Engineer: The target is papillomavirus protein E6, possibly a single domain of it, and the binder is an antibody Fv.

Target sequence: MAEVCPVRLDDFCNYYCVSLFDLSLPCIFCKFICDLQDLASFHLKRLSIVWRSGNPFICCRKCVRLSALYEAENYCVCVVKASALEGLLHKSLQSITIRCLCCYQLLDLCEKLDCCVRDENFSLVRGTWRGPCRTCISK

Starting design: VH: EVTLKESGPALVKPTQTLTLTCTFSGFSLDTPGIMVGWIRQPPGKALEWLANILWNFLKYYNPSLKNRLTISKDTSKNQVVLTMTNMDPVDTATYYCARLIQNYFAVWGQGTMVTVSS VL: DIQMTQSPSSLSASVGDRVTITCLASEDIDNPLAWYQQKPGKAPKLLIYAASTLQSGVPSRFSGSGSGTDYTLTISSLQPEDFATYYCQQFESQTLTFGGGTKVEIK

Predicted starting complex, target first:
């Protein structure tokens, strides 16, 4: 029989009947055990569990940030004005998935619209549109 | 209810290898996300972390003691085993096992005193 | 490696006193601090995790605060059962480190 390998943290917790508050999972990059804030961040960002040799790995906030910055620097394909993106893709901003360049946070509609008002850019990085989230734009 | 109990020798001679066993109930070592660790405390001194083992056999060691420590688990007996080589009188301490939640020692065993003397 | 400096190493206090114990990290720590209480002859007990969150069953007179390098444990009104040794604990870069401890004694 094929083994079940949940890729979402909430599905993992439901399948194994464990609470997020009691869970110790290692980071795929640094191998350190992720704390509760790392687990919450991983879940809220809708990141996927990586299974290696039957062992689940997630990513801590520090390594997510380092990975996001590395990808933005090395795998940016193009940059467009935020106000042009809807026309380019023939989709509404609400339906376009945009992640933060710096921390991978999913941008909500207000953040996407703020980028348009601020005359910001969206970058296409590894198949995903990226822009500044409200937390990272003020830094 | 989660409980842990340490077992092993009370007296060890210098240069010998110490083997300690932590037996626990209320959870299985195969439960994803479970981590168990060892801590020691010399008489009248501060706590010192030794090693942790994660349910998926990832192991973490105190760097100052890494060459002397081995942690392993026996899931069939629901036990974690710590081995420490080349014991010295300065290693005289109470040894605790504990269940970690993330990186916090949430549930502790009662401890076992190990004296190292000739 | 991050060094934890816990102060004071000991203190004397009376029942009802407000007690503050400090842990200083040698550099900013990314992961939240934990605090443990240990009574003589007994195993340590987790009091506070994530710098300020009380473990279940811990009296509300205990509180934790701090971030970066400076962390404190406060007992708002010391009780007879609070005379013990207190340890802070951090975790960083695969290493878990305890502070040197603070012994709280009856005055």
């Amino acid at each position: 029989m094929a083994e079940v390998c949940p890729v979402r943290l909430d599905d993992f917790c439901n399948y194994y009947c464990v609470s997020l508050f009691d869970l110790s999972l290692p980071c795929i990059f640094c191998k350190f055990i992720c704390d509760l804030q790392d687990l919450a961040s991983f879940h809220l960002k809708r990141l996927s569990i990586v299974w290696r040799s039957g062992n689940p790995f997630i990513c801590c906030r520090k390594c997510v940030r380092l990975s996001a910055l590395y990808e933005a620097e090395n795998y940016c394909v193009c940059v467009v004005k935020a106000s042009a993106l809807e026309g380019l893709l023939h989709k509404s901003l609400q339906s376009i998935t945009i992640r933060c360049l710096c921390c991978y946070q999913l941008l909500d509609l207000c953040e996407k619209l703020d980028c348009c008002v601020r005359d910001e850019n969206f970058s296409l990085v590894r198949g995903t549109w990226r822009g500044p989230c409200r937390t990272c734009i003020s830094k | 209810e989660v409980t842990l109990k340490e077992s092993g020798p009370a007296l060890v001679k210098p240069t010998q290898t110490l083997t300690l066993t932590c037996t626990f109930s209320g959870f299985s070592l195969d439960t994803p996300g479970i981590m168990v660790g060892w801590i020691r405390q010399p008489p009248g001194k501060a706590l010192e972390w030794l090693a942790n083992i994660l349910w998926n056999f990832l192991k973490y060691y105190n760097p100052s003691l890494k060459n002397r420590l081995t942690i392993s688990k026996d899931t069939s007996k629901n036990q974690v085993v710590l081995t420490m080589t080349n014991m010295d009188p300065v290693d005289t301490a109470t040894y605790y096992c504990a269940r970690l939640i993330q990186n916090y020692f949430a549930v502790w065993g009662q401890g076992t005193m190990v004296t190292v003397s000739s | 490696d991050i060094q934890m400096t816990q102060s004071p190493s000991s203190l004397s206090a009376s029942v009802g006193d407000r007690v503050t114990i400090t842990c200083l990290a040698s550099e900013d720590i990314d992961n939240p601090l934990a605090w443990y209480q240990q009574k003589p002859g007994k195993a340590p007990k987790l009091l506070i995790y994530a710098a300020s969150t009380l473990q279940s069953g811990v009296p509300s007179r205990f509180s934790g605060s701090g971030s970066g390098t400076d962390y404190t444990l406060t007992i708002s009104s010391l009780q007879p059962e609070d005379f013990a040794t207190y340890y802070c604990q951090q975790f960083e870069s695969q290493t878990l480190t305890f502070g040197g401890g603070t012994k709280v004694e009856i005055k």

Where is the site?

Analyst: Every structure and binding effect here is computed; none comes from measurement. The site centres on target loop residues Leu23 to Pro26 and Lys31 to Asp35, flanked by helices and a strand. The heavy-chain CDRs cover most of it, while the light chain meets target Phe32 and Lys62. Numbering runs sequentially along each chain.

Engineer: Rate light-chain asparagine 31 to aspartate: helps, hurts, or neutral?

Analyst: Predicted about neutral, so the start remains the running best. In CDR-L1, the asparagine only grazes target Asp35, whereas aspartate forms a salt bridge with target Arg61. Bringing a negative charge near Asp35 may offset that gain.

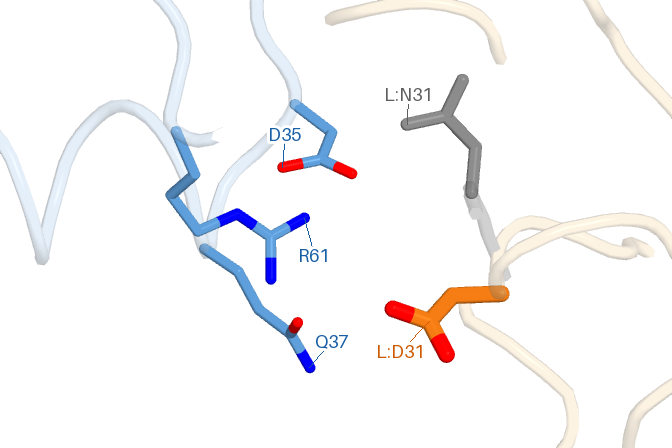
Light-chain asparagine 31 (gray) to aspartate (orange), with target Asp35, Gln37 and Arg61 in blue. These views use one predicted model apiece and draw its polar contacts as dashes; some don't hold up in repeat predictions, and the text doesn't count them.

Engineer: Is heavy-chain leucine 54 to phenylalanine, together with light-chain asparagine 31 to threonine, likely to hurt the interaction?

Analyst: Yes, it is predicted to hurt, and both are dropped. Leu54 in CDR-H2 rests against target Ser24, Pro26 and Ile33, where a ring might be too bulky. But the variant cannot be placed reliably, and neither mutation can be blamed alone.

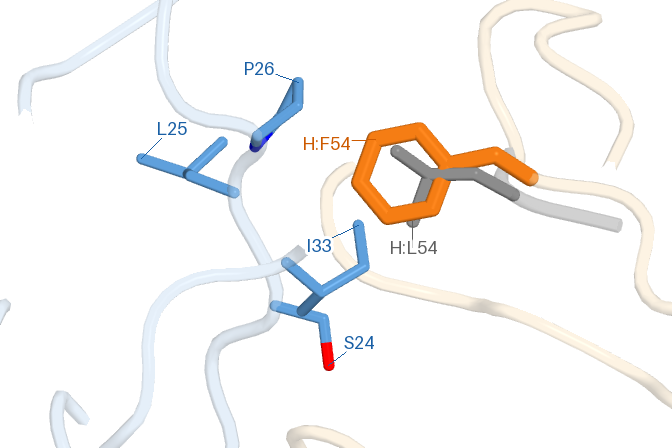
Heavy-chain leucine 54 to phenylalanine, with target Ser24, Leu25, Pro26 and Ile33.

Engineer: Tell me what heavy-chain asparagine 56 to glutamate does to affinity.

Analyst: It raises predicted affinity, giving a new running best. This CDR-H2 asparagine touches target Asn55, while glutamate has no lasting partner. Elsewhere, heavy-chain Trp55 gains packing against target Pro26 and Phe57, and heavy-chain Gln102 gains a backbone-to-backbone hydrogen bond with target Leu23, though heavy-chain Leu54 leaves target Ile33. The benefit may be indirect, through a shifted fit.

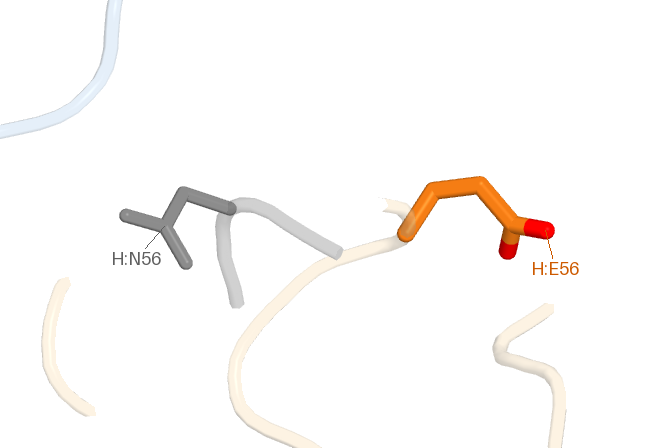
Heavy-chain asparagine 56 to glutamate, with the old binder laid onto the new pose and no target residue close enough to draw.

Engineer: For heavy-chain asparagine 103 to aspartate, which way does binding move?

Analyst: Sharply downward in the prediction, so asparagine stays. It sits in CDR-H3 against target Ile33, and the variant has no dependable pose. Since the shapes are similar, charge is the likely problem, perhaps repulsion from nearby target Asp35.

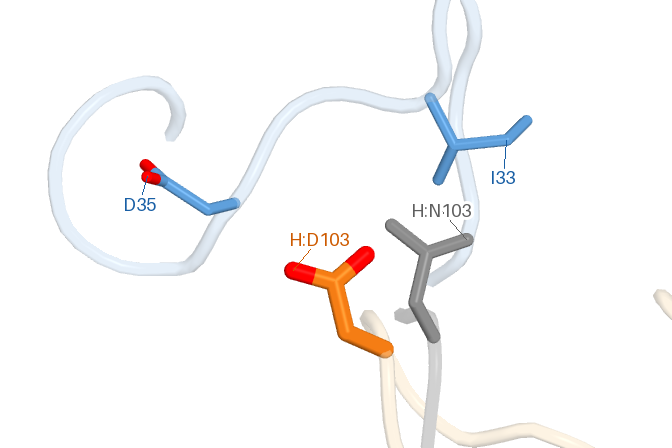
Heavy-chain asparagine 103 to aspartate, laid onto the earlier pose, with target Ile33 and Asp35.

Engineer: How would you rate heavy-chain glycine 33 to arginine?

Analyst: It hurts predicted binding badly and is discarded. The backbone of Gly33 in CDR-H1 hydrogen-bonds to that of target Ser24. The arginine variant's placement is uncertain, but such a close approach probably leaves no room for a long side chain.

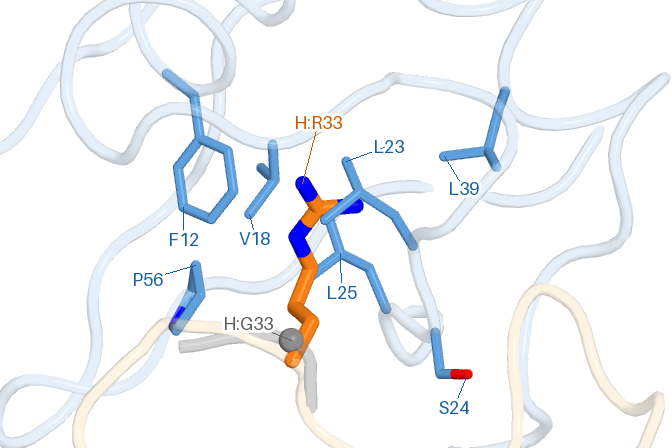
Heavy-chain glycine 33 to arginine, laid onto the earlier pose, with target residues including Phe12, Leu23, Ser24 and Leu25.

Engineer: Is heavy-chain arginine 99 to asparagine likely to hurt?

Analyst: Yes, predicted binding is far worse, so arginine stays. Arg99 in CDR-H3 only brushes target Asp22, and the variant yields no trustworthy pose. That contact hardly explains the loss; arginine may support the loop's shape or complement the acidic patch.

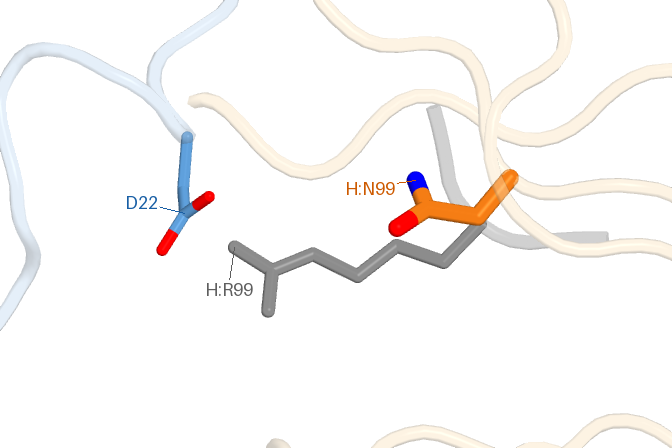
Heavy-chain arginine 99 to asparagine, with target Asp22.

Engineer: What does heavy-chain glutamine 102 to asparagine do to affinity?

Analyst: It greatly lowers expected affinity and is not kept. Gln102 in CDR-H3 hydrogen-bonds to the target backbone at Phe21 and Leu23, bonds through its own backbone to Leu23 and Ser24, and lies against Asp35, Leu36 and Leu39. No clear pose emerges with asparagine. One carbon shorter, it probably cannot put its amide in the same place.

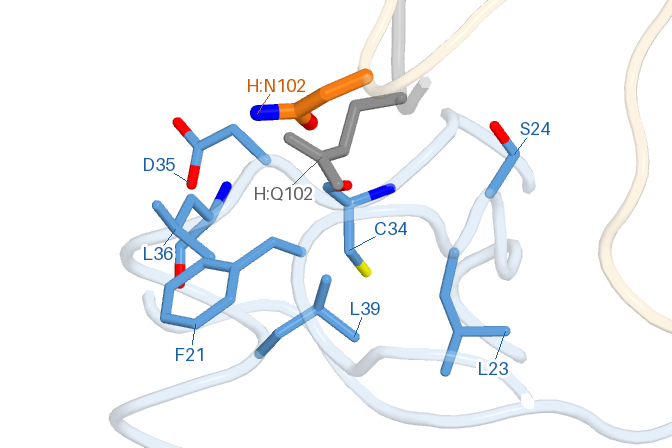
Heavy-chain glutamine 102 to asparagine, with target residues including Phe21, Leu23, Ser24 and Leu36.

Engineer: Give the direction of any change for heavy-chain proline 32 to leucine.

Analyst: Downward: modelled binding deteriorates, so proline stays. In CDR-H1, it nestles against target Phe12, Tyr16 and Pro56. Leucine keeps these and adds target Trp51, but heavy-chain Met35 loses target Ser24, and heavy-chain Gln102 loses its backbone-to-backbone bond with target Leu23. The extra bulk may lever the binder off the central loop.

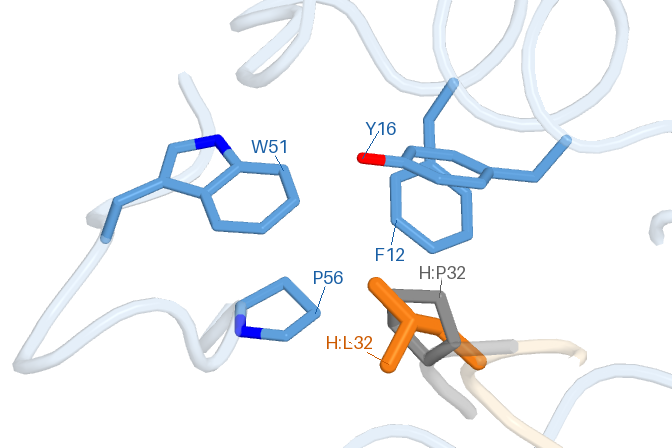
Heavy-chain proline 32 to leucine, with target Phe12, Tyr16, Trp51 and Pro56.

Engineer: Rate heavy-chain methionine 35 to tryptophan.

Analyst: It is predicted to hurt severely, and the running best stands. Flexible Met35 in CDR-H1 fits against target Ser24 and Ile33. A rigid double ring plausibly overfills that space, although the variant's geometry is unresolved.

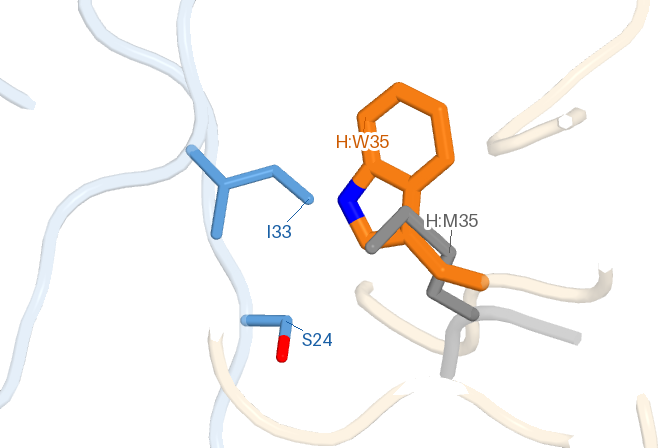
Heavy-chain methionine 35 to tryptophan, with target Ser24 and Ile33.

Engineer: Would heavy-chain tyrosine 60 to glutamate hurt the interaction?

Analyst: Yes, that is the prediction, so tyrosine stays. From CDR-H2, it hydrogen-bonds to the backbone of target Lys31 and leans on Ile33. Glutamate does neither, probably because it lacks the reach and nonpolar face. Heavy-chain Gln102 also loses its backbone-to-backbone bond with target Leu23 and its packing against Leu36 and Leu39.

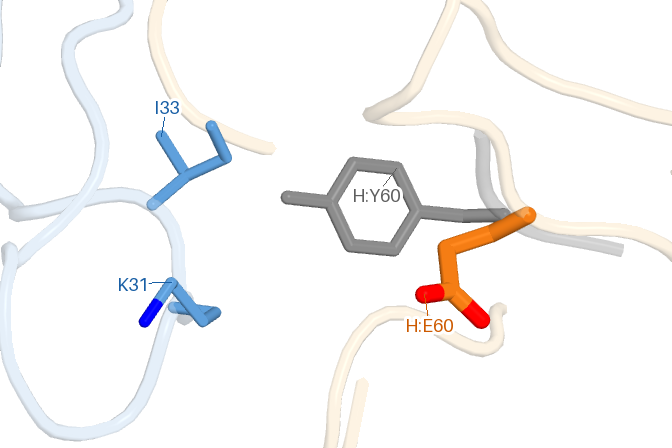
Heavy-chain tyrosine 60 to glutamate, with target Lys31 and Ile33.

Engineer: Tell me what heavy-chain isoleucine 101 to histidine does to affinity.

Analyst: It raises computed affinity, and this step becomes the running best. Isoleucine in CDR-H3 merely rests against target Asp22. Histidine also hydrogen-bonds to it and reaches target Phe21. A polar ring seems to suit the carboxylate better, even though light-chain Asp30 loses its salt bridge with target Lys62.

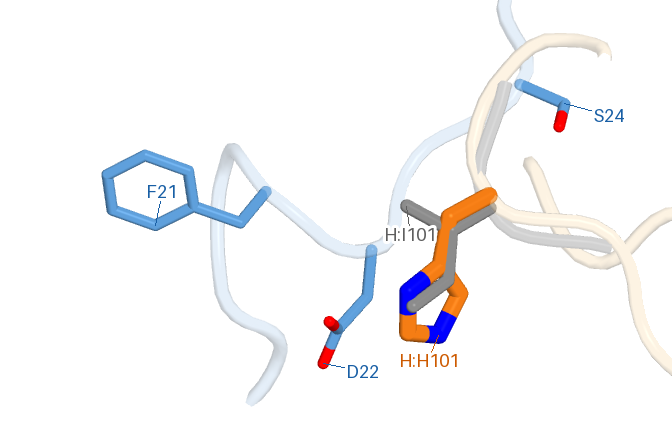
Heavy-chain isoleucine 101 to histidine, with target Phe21, Asp22 and Ser24.

Engineer: Which way does binding go with heavy-chain phenylalanine 27 to leucine?

Analyst: Steeply downward, as modelled, so phenylalanine is retained. This CDR-H1 ring touches target Val18, and the leucine variant finds no convincing placement. The contact alone seems too modest to explain that; the ring may also brace its own loop.

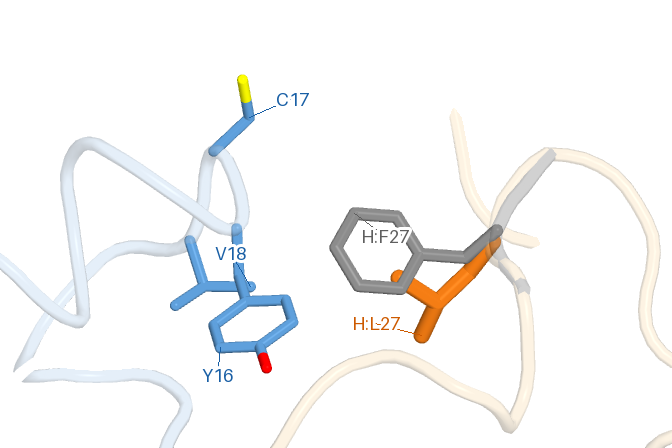
Heavy-chain phenylalanine 27 to leucine, laid onto the earlier pose, with target Tyr16, Cys17 and Val18.

Engineer: Rate heavy-chain glutamate 56 to asparagine together with light-chain phenylalanine 91 to tyrosine.

Analyst: The pair helps predicted binding and becomes the running best. In CDR-L3, Phe91 has no persistent target contact, while tyrosine meets target Asp35, which may suit its polar hydroxyl. Heavy-chain position 56 has no stable partner either way, but its neighbours rearrange. Heavy-chain Leu54 gains target Ser24, heavy-chain Phe57 gains target Asn55 and Phe57, and heavy-chain Trp55 leaves target Pro26 and Phe57. This step does not separate the two mutations' contributions.

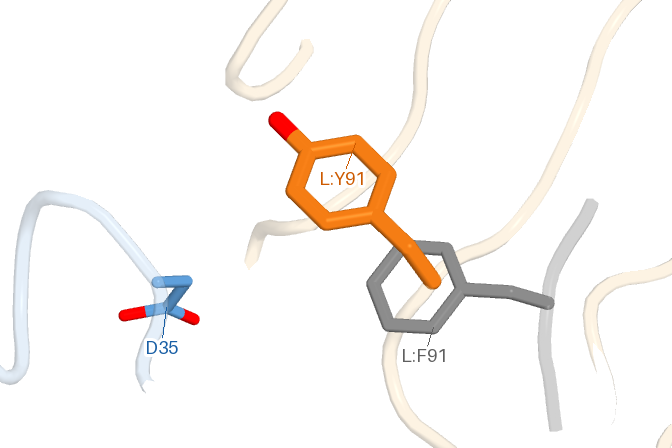
Light-chain phenylalanine 91 to tyrosine, with target Asp35.

Engineer: Is heavy-chain glutamine 102 to arginine likely to hurt?

Analyst: Yes, the predicted loss is large, so glutamine stays. Its hydrogen bonds now reach the target backbone at Leu20 as well as Phe21 and Leu23, whereas the arginine variant cannot be positioned with confidence. With shorter asparagine and longer, charged arginine both faring badly, the site appears to need an amide at glutamine's reach.

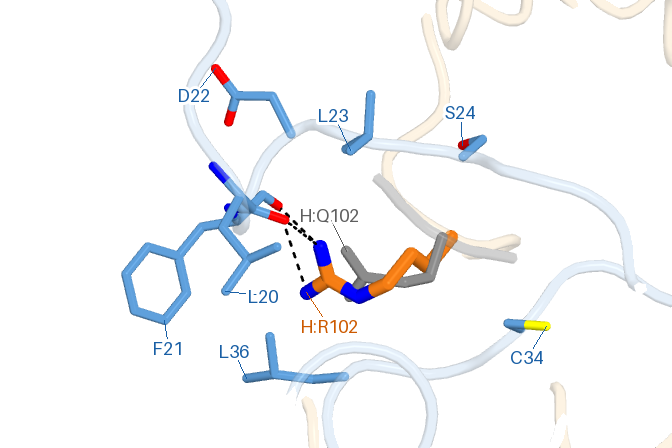
Heavy-chain glutamine 102 to arginine, with target residues including Leu20, Phe21, Leu23 and Ser24.

Engineer: What does heavy-chain threonine 31 to isoleucine do to affinity?

Analyst: It leaves predicted affinity about unchanged and is not carried forward. Threonine in CDR-H1 lies against target Tyr16; isoleucine only skims Tyr16 and Val18. Heavy-chain Asn56 gains target Asn55, heavy-chain Phe57 loses target Asn55 and Phe57, and light-chain Glu92 nears the like-charged target Asp35. These shifts apparently add up to little.

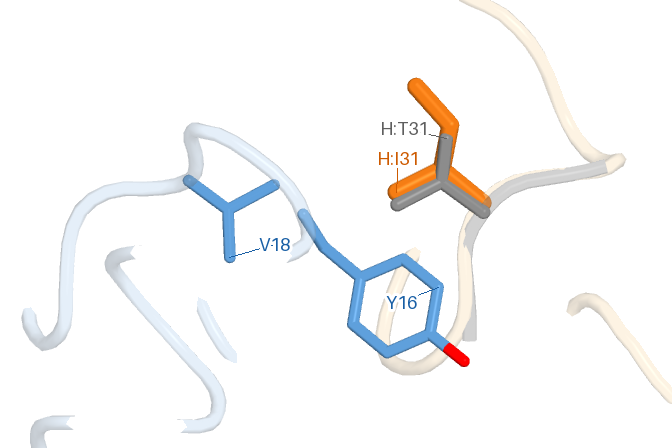
Heavy-chain threonine 31 to isoleucine, with target Tyr16 and Val18.

Engineer: Which design is best overall?

Analyst: This one: VH: EVTLKESGPALVKPTQTLTLTCTFSGFSLDTPGIMVGWIRQPPGKALEWLANILWNFLKYYNPSLKNRLTISKDTSKNQVVLTMTNMDPVDTATYYCARLHQNYFAVWGQGTMVTVSS VL: DIQMTQSPSSLSASVGDRVTITCLASEDIDNPLAWYQQKPGKAPKLLIYAASTLQSGVPSRFSGSGSGTDYTLTISSLQPEDFATYYCQQYESQTLTFGGGTKVEIK

It carries heavy-chain isoleucine 101 to histidine and light-chain phenylalanine 91 to tyrosine, with heavy-chain position 56 back at asparagine. Its predicted binding is far better than the start's, with moderate confidence in the interface.

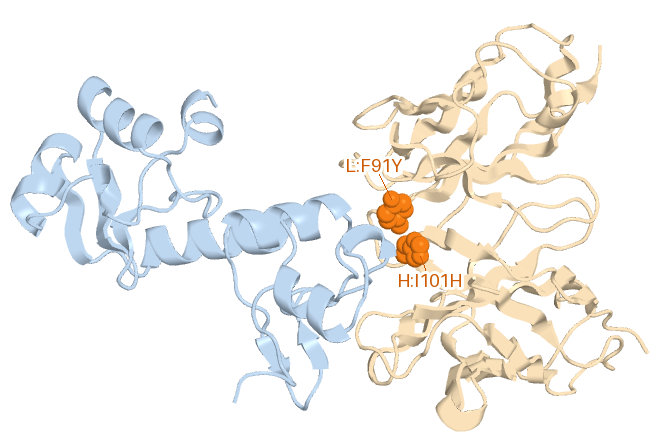
The final complex, with the target pale blue, the binder pale orange and side chains that differ from the start as orange spheres.

Engineer: What does this target want from a binder?

Analyst: The predictions favor a close fit to the target backbone from Leu20 to Ser24, carried by heavy-chain Gln102 and tiny Gly33. Around them, they favor compact Pro32, flexible Met35, and aromatic Phe27 and Tyr60 on the heavy chain. Polar rings appear to suit the target's acids: heavy-chain His101 at Asp22 and, less certainly, light-chain Tyr91 at Asp35. They also favor keeping heavy-chain Arg99, and avoiding extra bulk at heavy-chain positions 32, 33 and 35, negative charge at 60 and 103, and a shorter or longer side chain at 102.